# Editing a minibinder against a Pedobacter cryoconitis isomerase

The target is an isomerase from Pedobacter cryoconitis, possibly a single domain of it: MQTIEESITQYGKAWSTKGLENIKMALKNCWTPVSTYVDTQNDMITGIDDLAAHINELHEQTPGNKLQQLSKVDHHHNSGRFSWEFTGPDGKKIPGMDFLEFNDQNQITSIVGFFGPFTDL

The starting design is a 65-residue minibinder: MEESLLKYLSPKQVEQVRRADATLADEGSSEAAKKEARRQLSFLSFVVLVNSYVDDQQREGRIPQ

This is the structural model for those sequences.
């Protein structure tokens, strides 16, 4: 059984993979048919096929983008978090953070993504 | 999309916002057309987010112009 760290590595690889079928294959072991993805810019996406389509569209709209994990996964009680950075094709960068939930088989069941740093007081 | 945010978009992207908004407002639009309009607006809101964040960082002296 893979660890949650390995599942997040596979998840990150999906975001760095070109081609719809290749993205689906990268999600195969870390995602489920009922897993959900949501972020500040996107309504909830359910399942492998729809998440892979979303990732594929991002690559088509922003060719040459990079999405890099910046922290280890901090986790407890089947929940976790990690940070990342998006770099667009023009070199503009924005940091972000994902909150996640995962099952006892260490498959990711939900991702809630936040772009940008916390808002200052 | 809020009018004040359009300054972060190119003229072509502003046109895309307006077309997507019109598609969503038109009760005659197919569900496929509305779904595509929502996807386009989601992407364009992401462009606004990145550009406005970078602009704020430059204004505060945290990254170079």
């Amino acid at each position: 059984m893979q660890t949650i760290e390995e599942s997040i590595t596979q998840y990150g690889k999906a975001w760095s993979t070109k081609g719809l079928e290749n993205i689906k294959m990268a999600l195969k072991n870390c995602w489920t048919p009922v897993s959900t993805y949501v972020d500040t810019q996107n309504d909830m996406i359910t399942g492998i096929d729809d998440l892979a389509a979303h990732i594929n569209e991002l690559h088509e709209q922003t060719p040459g983008n990079k999405l890099q994990q910046l922290s280890k996964v901090d986790h407890h009680h089947n929940s976790g978090r990690f940070s990342w950075e998006f770099t667009g094709p023009d070199g503009k960068k924005i940091p972000g953070m994902d909150f996640l939930e995962f099952n006892d088989q260490n498959q990711i069941t939900s991702i809630v993504g936040f772009f940008g740093p916390f808002t200052d007081l | 999309m809020e009018e004040s945010l359009l300054k972060y978009l190119s003229p072509k992207q502003v046109e895309q916002v307006r077309r997507a908004d019109a598609t969503l407002a038109d009760e005659g639009s197919s569900e496929a057309a509305k779904k595509e309009a929502r996807r386009q607006l989601s992407f364009l809101s992401f462009v606004v987010l990145v550009n406005s964040y970078v602009d704020d960082q430059q204004r505060e002296g945290r990254i170079p112009q």

The binder meets the target through its third helix. Binder S42 and S45 hydrogen-bond to target Q41, in a loop, while binder F43 rests on target Q61 and T62. Binder F46, L49 and Y53 cover a largely hydrophobic surface formed by target F86, I94, P95, F115 and P117, and binder N51 and V54 meet target K92.

All structures and binding outcomes here are computed, not measured. Each mutant edits the binder and is compared with the baseline, the best design so far.

## S42A/R62E

Is S42A/R62E predicted to weaken or strengthen association with the target?

Result: Weakens it greatly. Alanine removes the hydroxyl of binder S42, which hydrogen-bonds to the backbone of target Q41. Binder R62 lies in a loop without steady target contact. The mutant has no reliable pose, and neither edit can be blamed individually.

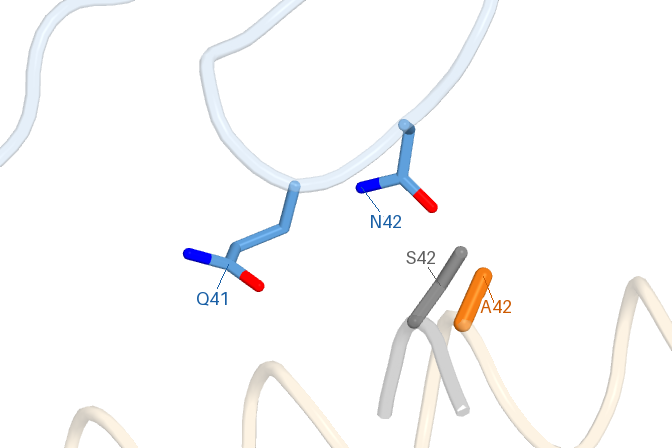
S42A beside target Q41 and N42, with the old side chain gray, the new one orange and target residues blue. The close-ups each come from a single predicted structure, whose polar contacts are dashed; the description keeps to bonds found in a majority of the models.

## Y53W/V54E

Would Y53W/V54E make predicted binding worse or better?

Result: Much worse. Binder Y53 lies against target I94, P95 and P117, and binder V54 against target K92. Glutamate might seem a natural partner for lysine, but with it and the bulkier tryptophan, no dependable complex emerges.

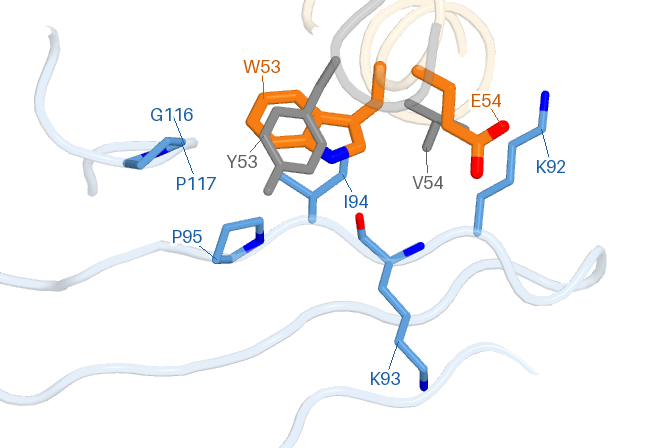
Y53W/V54E near target K92, I94, P95 and P117.

## L6H

Should we expect L6H to be a downgrade from the baseline?

Result: Yes, a large one. Binder L6, in the first helix, has no steady target contact, so contacts cannot explain why the pose becomes uncertain. Perhaps leucine supports the binder's own fold.

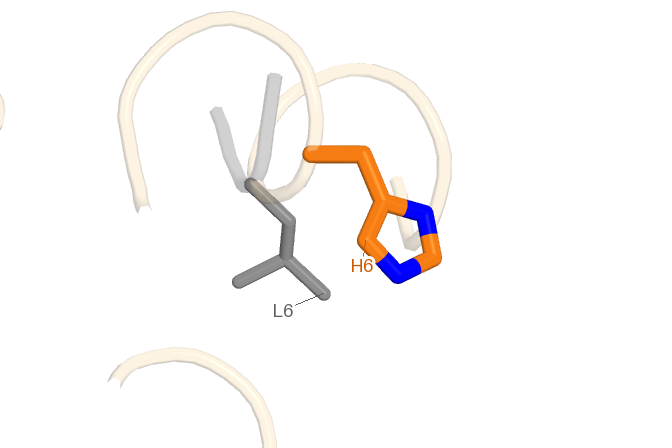
L6H laid onto the earlier design's pose, with no target residue close enough to draw.

## S45G/L49V

What is the predicted binding outcome of S45G/L49V?

Result: An improvement. Binder G45 only grazes target Q41, giving up serine's hydrogen bonds. Binder V49 keeps target Q41 and F115 but lets go of I94, and binder R39 now leans on target E57. Smaller side chains may let the helix settle differently. Both edits enter the baseline.

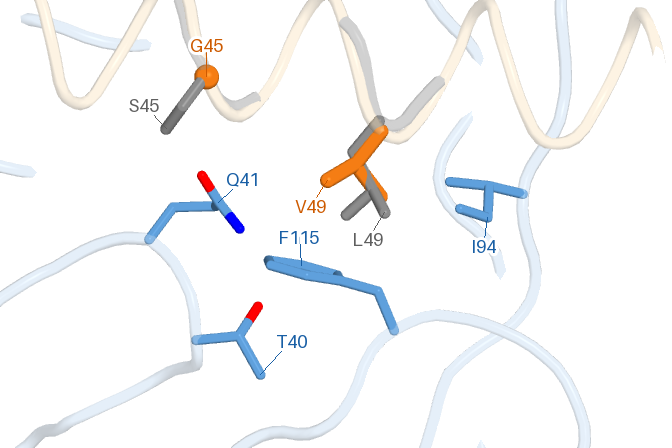
S45G/L49V beside target Q41, I94 and F115.

## S42Q/Y53W

Does S42Q/Y53W weaken or strengthen the modelled association?

Result: Weakens it sharply. Larger side chains replace binder S42, at the target Q41 backbone, and binder Y53, at target I94, P95 and P117. No convincing pose remains. Y53W again accompanies a loss, though again with a second edit.

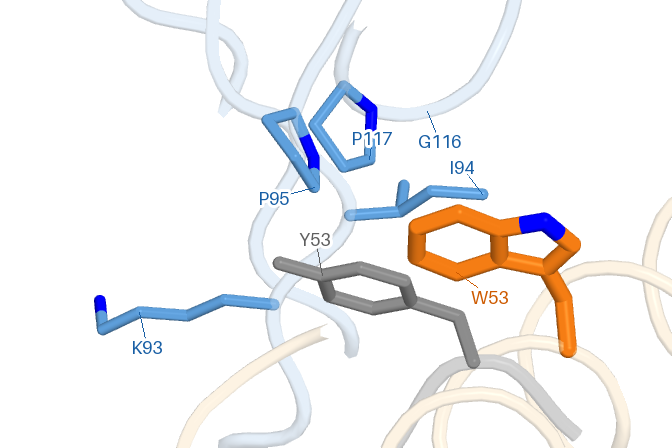
Y53W near target I94, P95 and P117.

## R39W/F43L

Would R39W/F43L make this a worse or better binder in the prediction?

Result: Far worse. Binder R39 trades its salt bridge with target E57 for tryptophan packing on target A53. Binder L43 meets target E57, L58 and Q61, where phenylalanine met Q61 and T62. Binder Q13 and Q16 gain hydrogen bonds to target Q61, but binder N51 loses its bond to target K92. Added contacts need not mean a better design.

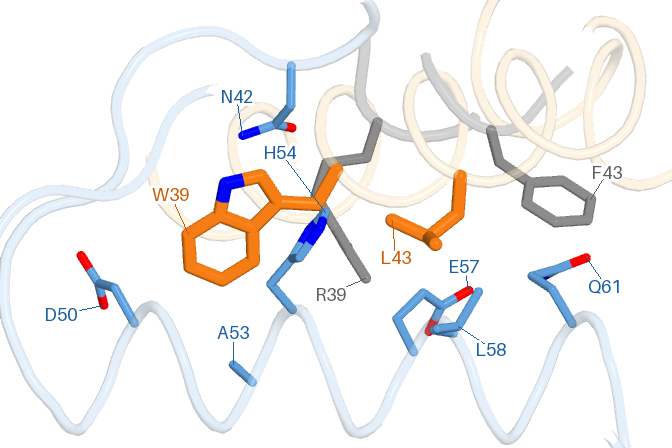
R39W/F43L near target A53, E57, L58 and Q61.

## G45S

Is G45S predicted to be a downgrade?

Result: Yes, a steep one. Binder G45 scarcely reaches target Q41, and restoring serine leaves no trustworthy pose. The starting design accommodates this same serine, so its effect presumably depends on its neighbours.

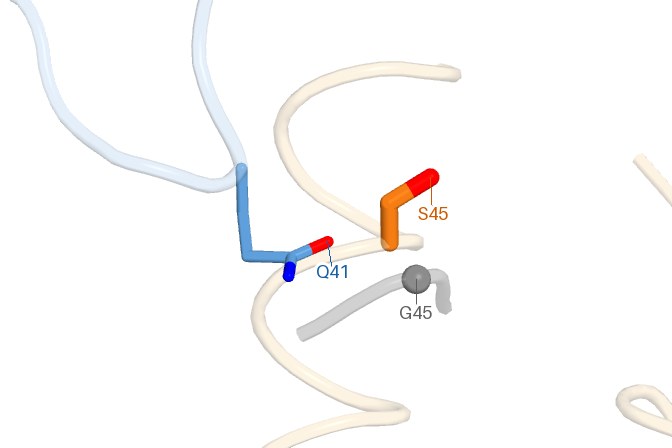
G45S beside target Q41.

## F46L

What does F46L do to predicted binding?

Result: Reduces it. Binder F46 spans target Q41, L58, F86 and F115, whereas leucine reaches only F86 and F115. Binder V50 and Y53 pick up contacts, but the salt bridge from binder R39 to target E57 goes. The broad ring probably fills this hollow better.

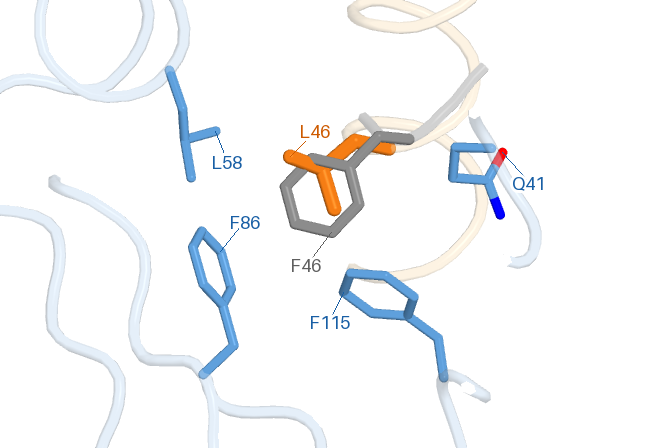
F46L among target Q41, L58, F86 and F115.

## R39H/Q40S

Is R39H/Q40S expected to weaken or strengthen the association?

Result: Weakens it greatly. Histidine is shorter than arginine and mostly uncharged, a poor substitute in binder R39's salt bridge with target E57. Binder Q40 only brushes target Q61. The mutant cannot be placed with confidence, and the edits' effects cannot be separated.

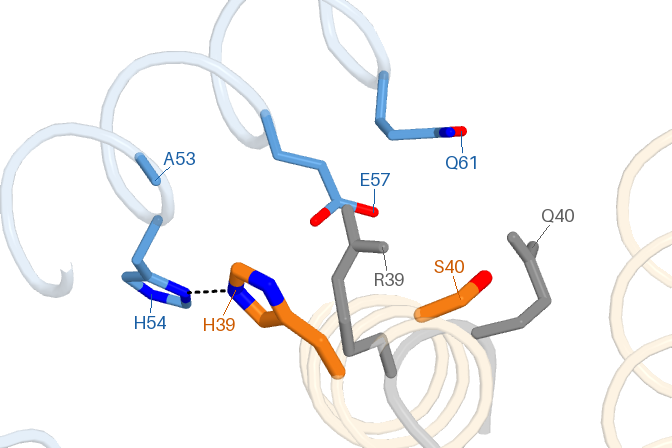
R39H/Q40S near target H54, E57 and Q61.

## F43N

Would F43N make modelled binding worse or better?

Result: Better. Binder F43 rests on target Q61 and T62, whereas asparagine tucks against target E57 and L58, hydrogen-bonding to H54 and the L58 backbone. Binder Q13 and Q16 bond to target Q61, and binder K35 pairs with target D50, although binder R39 loses its salt bridge. A smaller residue seems to let the binder settle along this target helix. F43N joins the baseline.

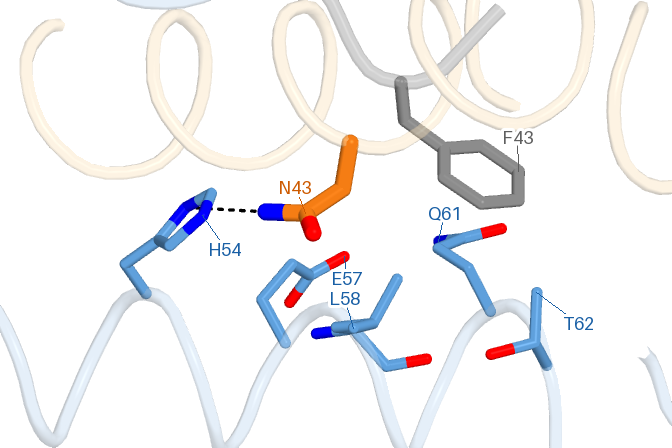
F43N near target H54, E57, L58, Q61 and T62.

## Q16M/F46K

Should Q16M/F46K count as a predicted downgrade?

Result: Yes, a large one. Binder M16, in the second helix, touches target Q61 without glutamine's hydrogen bond. Binder K46 forms a salt bridge with target D39 and hydrogen bonds to N42 and H54, but brings charge beside target L58, F86 and F115. Binder E36 also approaches the like-charged target E57. Any of these may outweigh the new bonds.

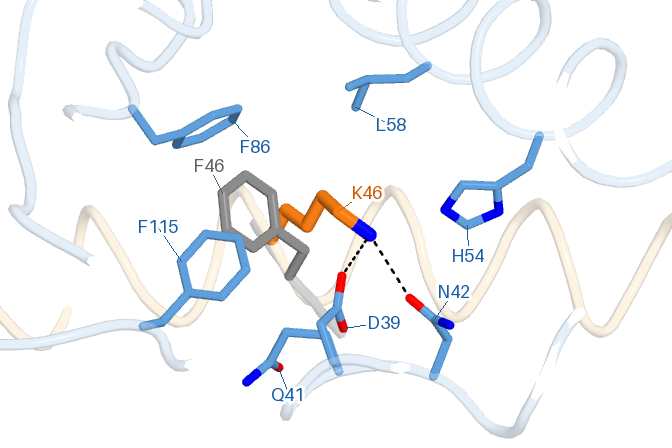
F46K among target D39, N42, H54, L58, F86 and F115.

## Q16Y

What binding outcome is computed for Q16Y?

Result: A large reduction. Binder Q16 hydrogen-bonds to target Q61, which tyrosine hardly touches. The bonds from binder Q13 to the target Q61 backbone and from binder N43 to target H54 also vanish, suggesting that glutamine steadies a wider polar network.

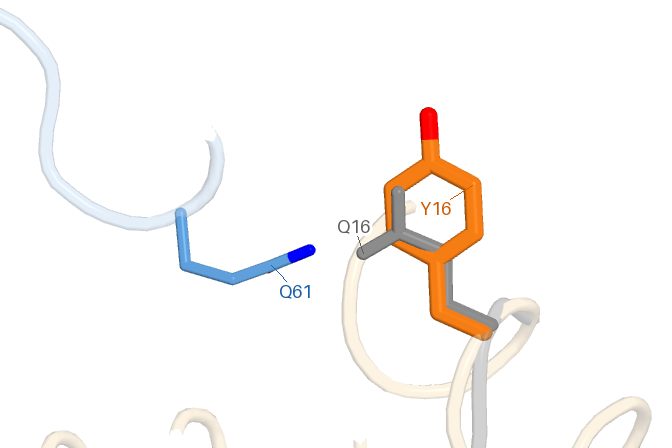
Q16Y beside target Q61.

## Q40I/N43F

Does Q40I/N43F weaken or strengthen the predicted association?

Result: Weakens it severely. Isoleucine replaces binder Q40 against target E57, and phenylalanine removes binder N43's bonds to target H54 and L58. No reliable pose is found. This fits the earlier preference for a smaller residue at 43, though Q40I may contribute.

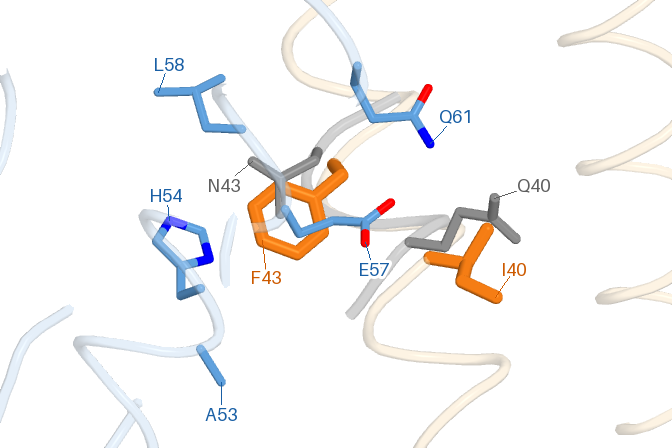
Q40I/N43F near target H54, E57, L58 and Q61.

## N43V/G45S

Would we expect N43V/G45S to make binding worse or better?

Result: Better. Binder V43 gives up asparagine's hydrogen bonds and nestles against target E57, L58 and Q61. Binder S45 packs against target Q41, which glycine only grazed. Compact shape may matter more at 43 than polarity. G45S fared badly alongside binder F43, so context apparently matters, and neither edit earns sole credit. Both enter the baseline.

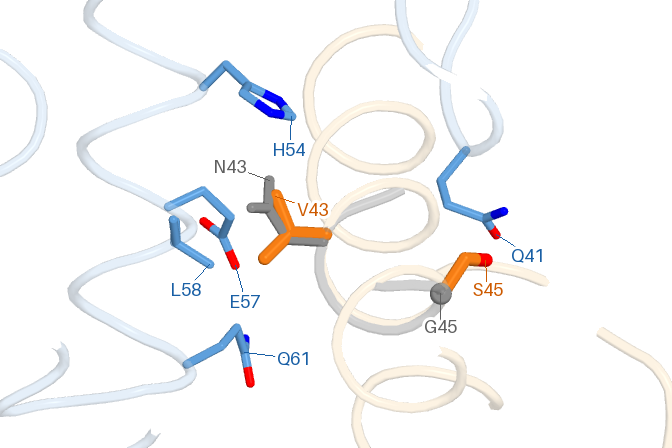
N43V/G45S near target Q41, E57, L58 and Q61.

## F46M/V50I

Is F46M/V50I a downgrade in the prediction?

Result: Yes, a downgrade. Binder M46 keeps target L58 and F115 but exchanges F86 for Q41. Binder I50 keeps valine's contact with target F86 and adds I94. A flexible chain may replace the flat ring poorly, even with a larger neighbour.

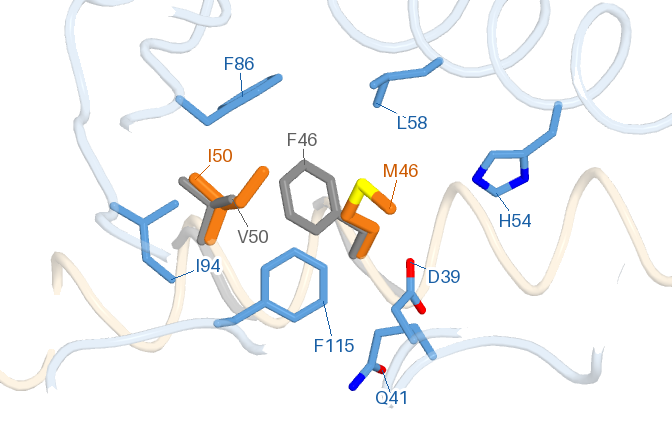
F46M/V50I among target Q41, L58, F86, I94 and F115.

## F46L/V50I

How does F46L/V50I change predicted binding?

Result: It reduces it. Binder L46 touches target Q41 and F115 but loses L58 and F86, while binder I50 again adds target I94. Since F46L alone also lost ground, the missing ring is the likelier cause.

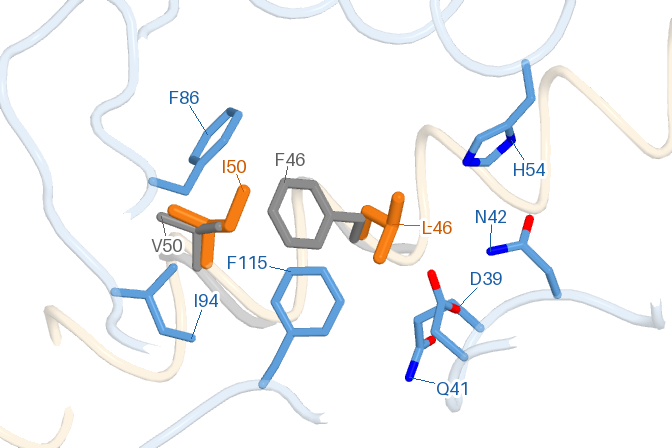
F46L/V50I among target Q41, F86, I94 and F115.

## V43N/Y53L

Is V43N/Y53L computed to weaken or strengthen the association?

Result: Weakens it greatly. Binder N43 regains its bonds to target H54 and L58 but leaves Q61. Binder L53 retains target I94 and loses P95 and P117. Aromatic rings stack well on proline, so losing tyrosine plausibly hurts, although the reversal at 43 may share the blame.

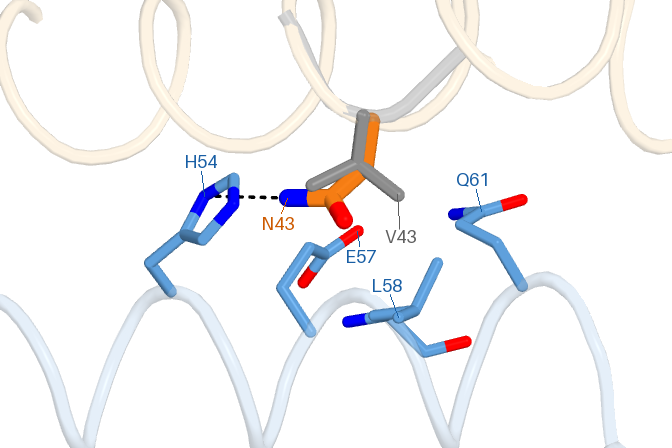
V43N near target H54, E57, L58 and Q61.

## S42G

Would S42G make predicted binding worse or better?

Result: Neither better nor worse. Binder S42 hydrogen-bonds to the target Q41 backbone and packs against target N42, while glycine only skims both. Binder S45 gains a hydrogen bond to target Q41, perhaps compensating. The baseline keeps S42.

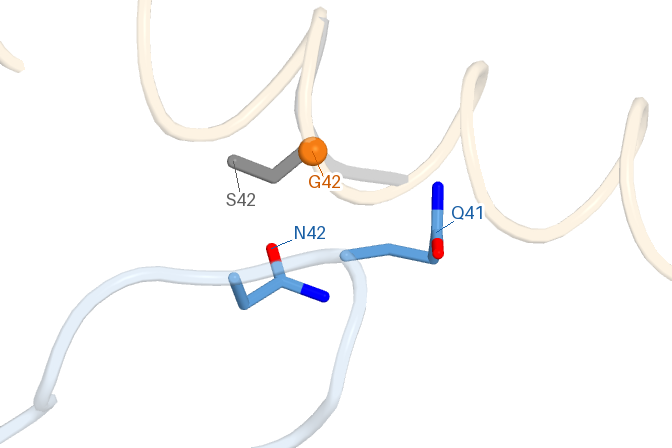
S42G beside target Q41 and N42.

## What this target wants

The best design overall is the N43V/G45S mutant: MEESLLKYLSPKQVEQVRRADATLADEGSSEAAKKEARRQLSVLSFVVVVNSYVDDQQREGRIPQ

With serine restored at 45, it differs from the start only by F43V/L49V. Its modelled interface is confident, and it is predicted to bind far better.

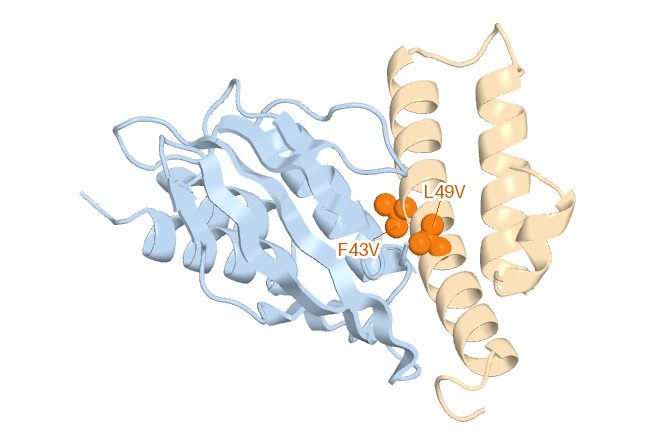
The final complex, with the target pale blue, the binder pale orange and side chains that differ from the start as orange spheres.

The predictions favor phenylalanine at binder 46, against target L58, F86 and F115, and tyrosine at binder 53, over target I94, P95 and P117. Nearby they favor compact residues: valine at binder 43 against the target helix bearing E57, L58 and Q61, and valine at binder 49 against target Q41 and F115. The evidence for Y53 and both valines comes from paired edits. Binder 42 tolerates serine or glycine, while the choice between them at 45 depends on context.

Around this core, the favored design keeps polar partners: binder Q13 and Q16 for target Q61, binder K35 for target D50, and binder N51 for target K92, with binder R39 lying along target E57. The predictions argue against giving up the ring at binder 46, putting a bulky ring at 16 or 43, or assuming that a residue away from the interface, such as binder L6, is free to change.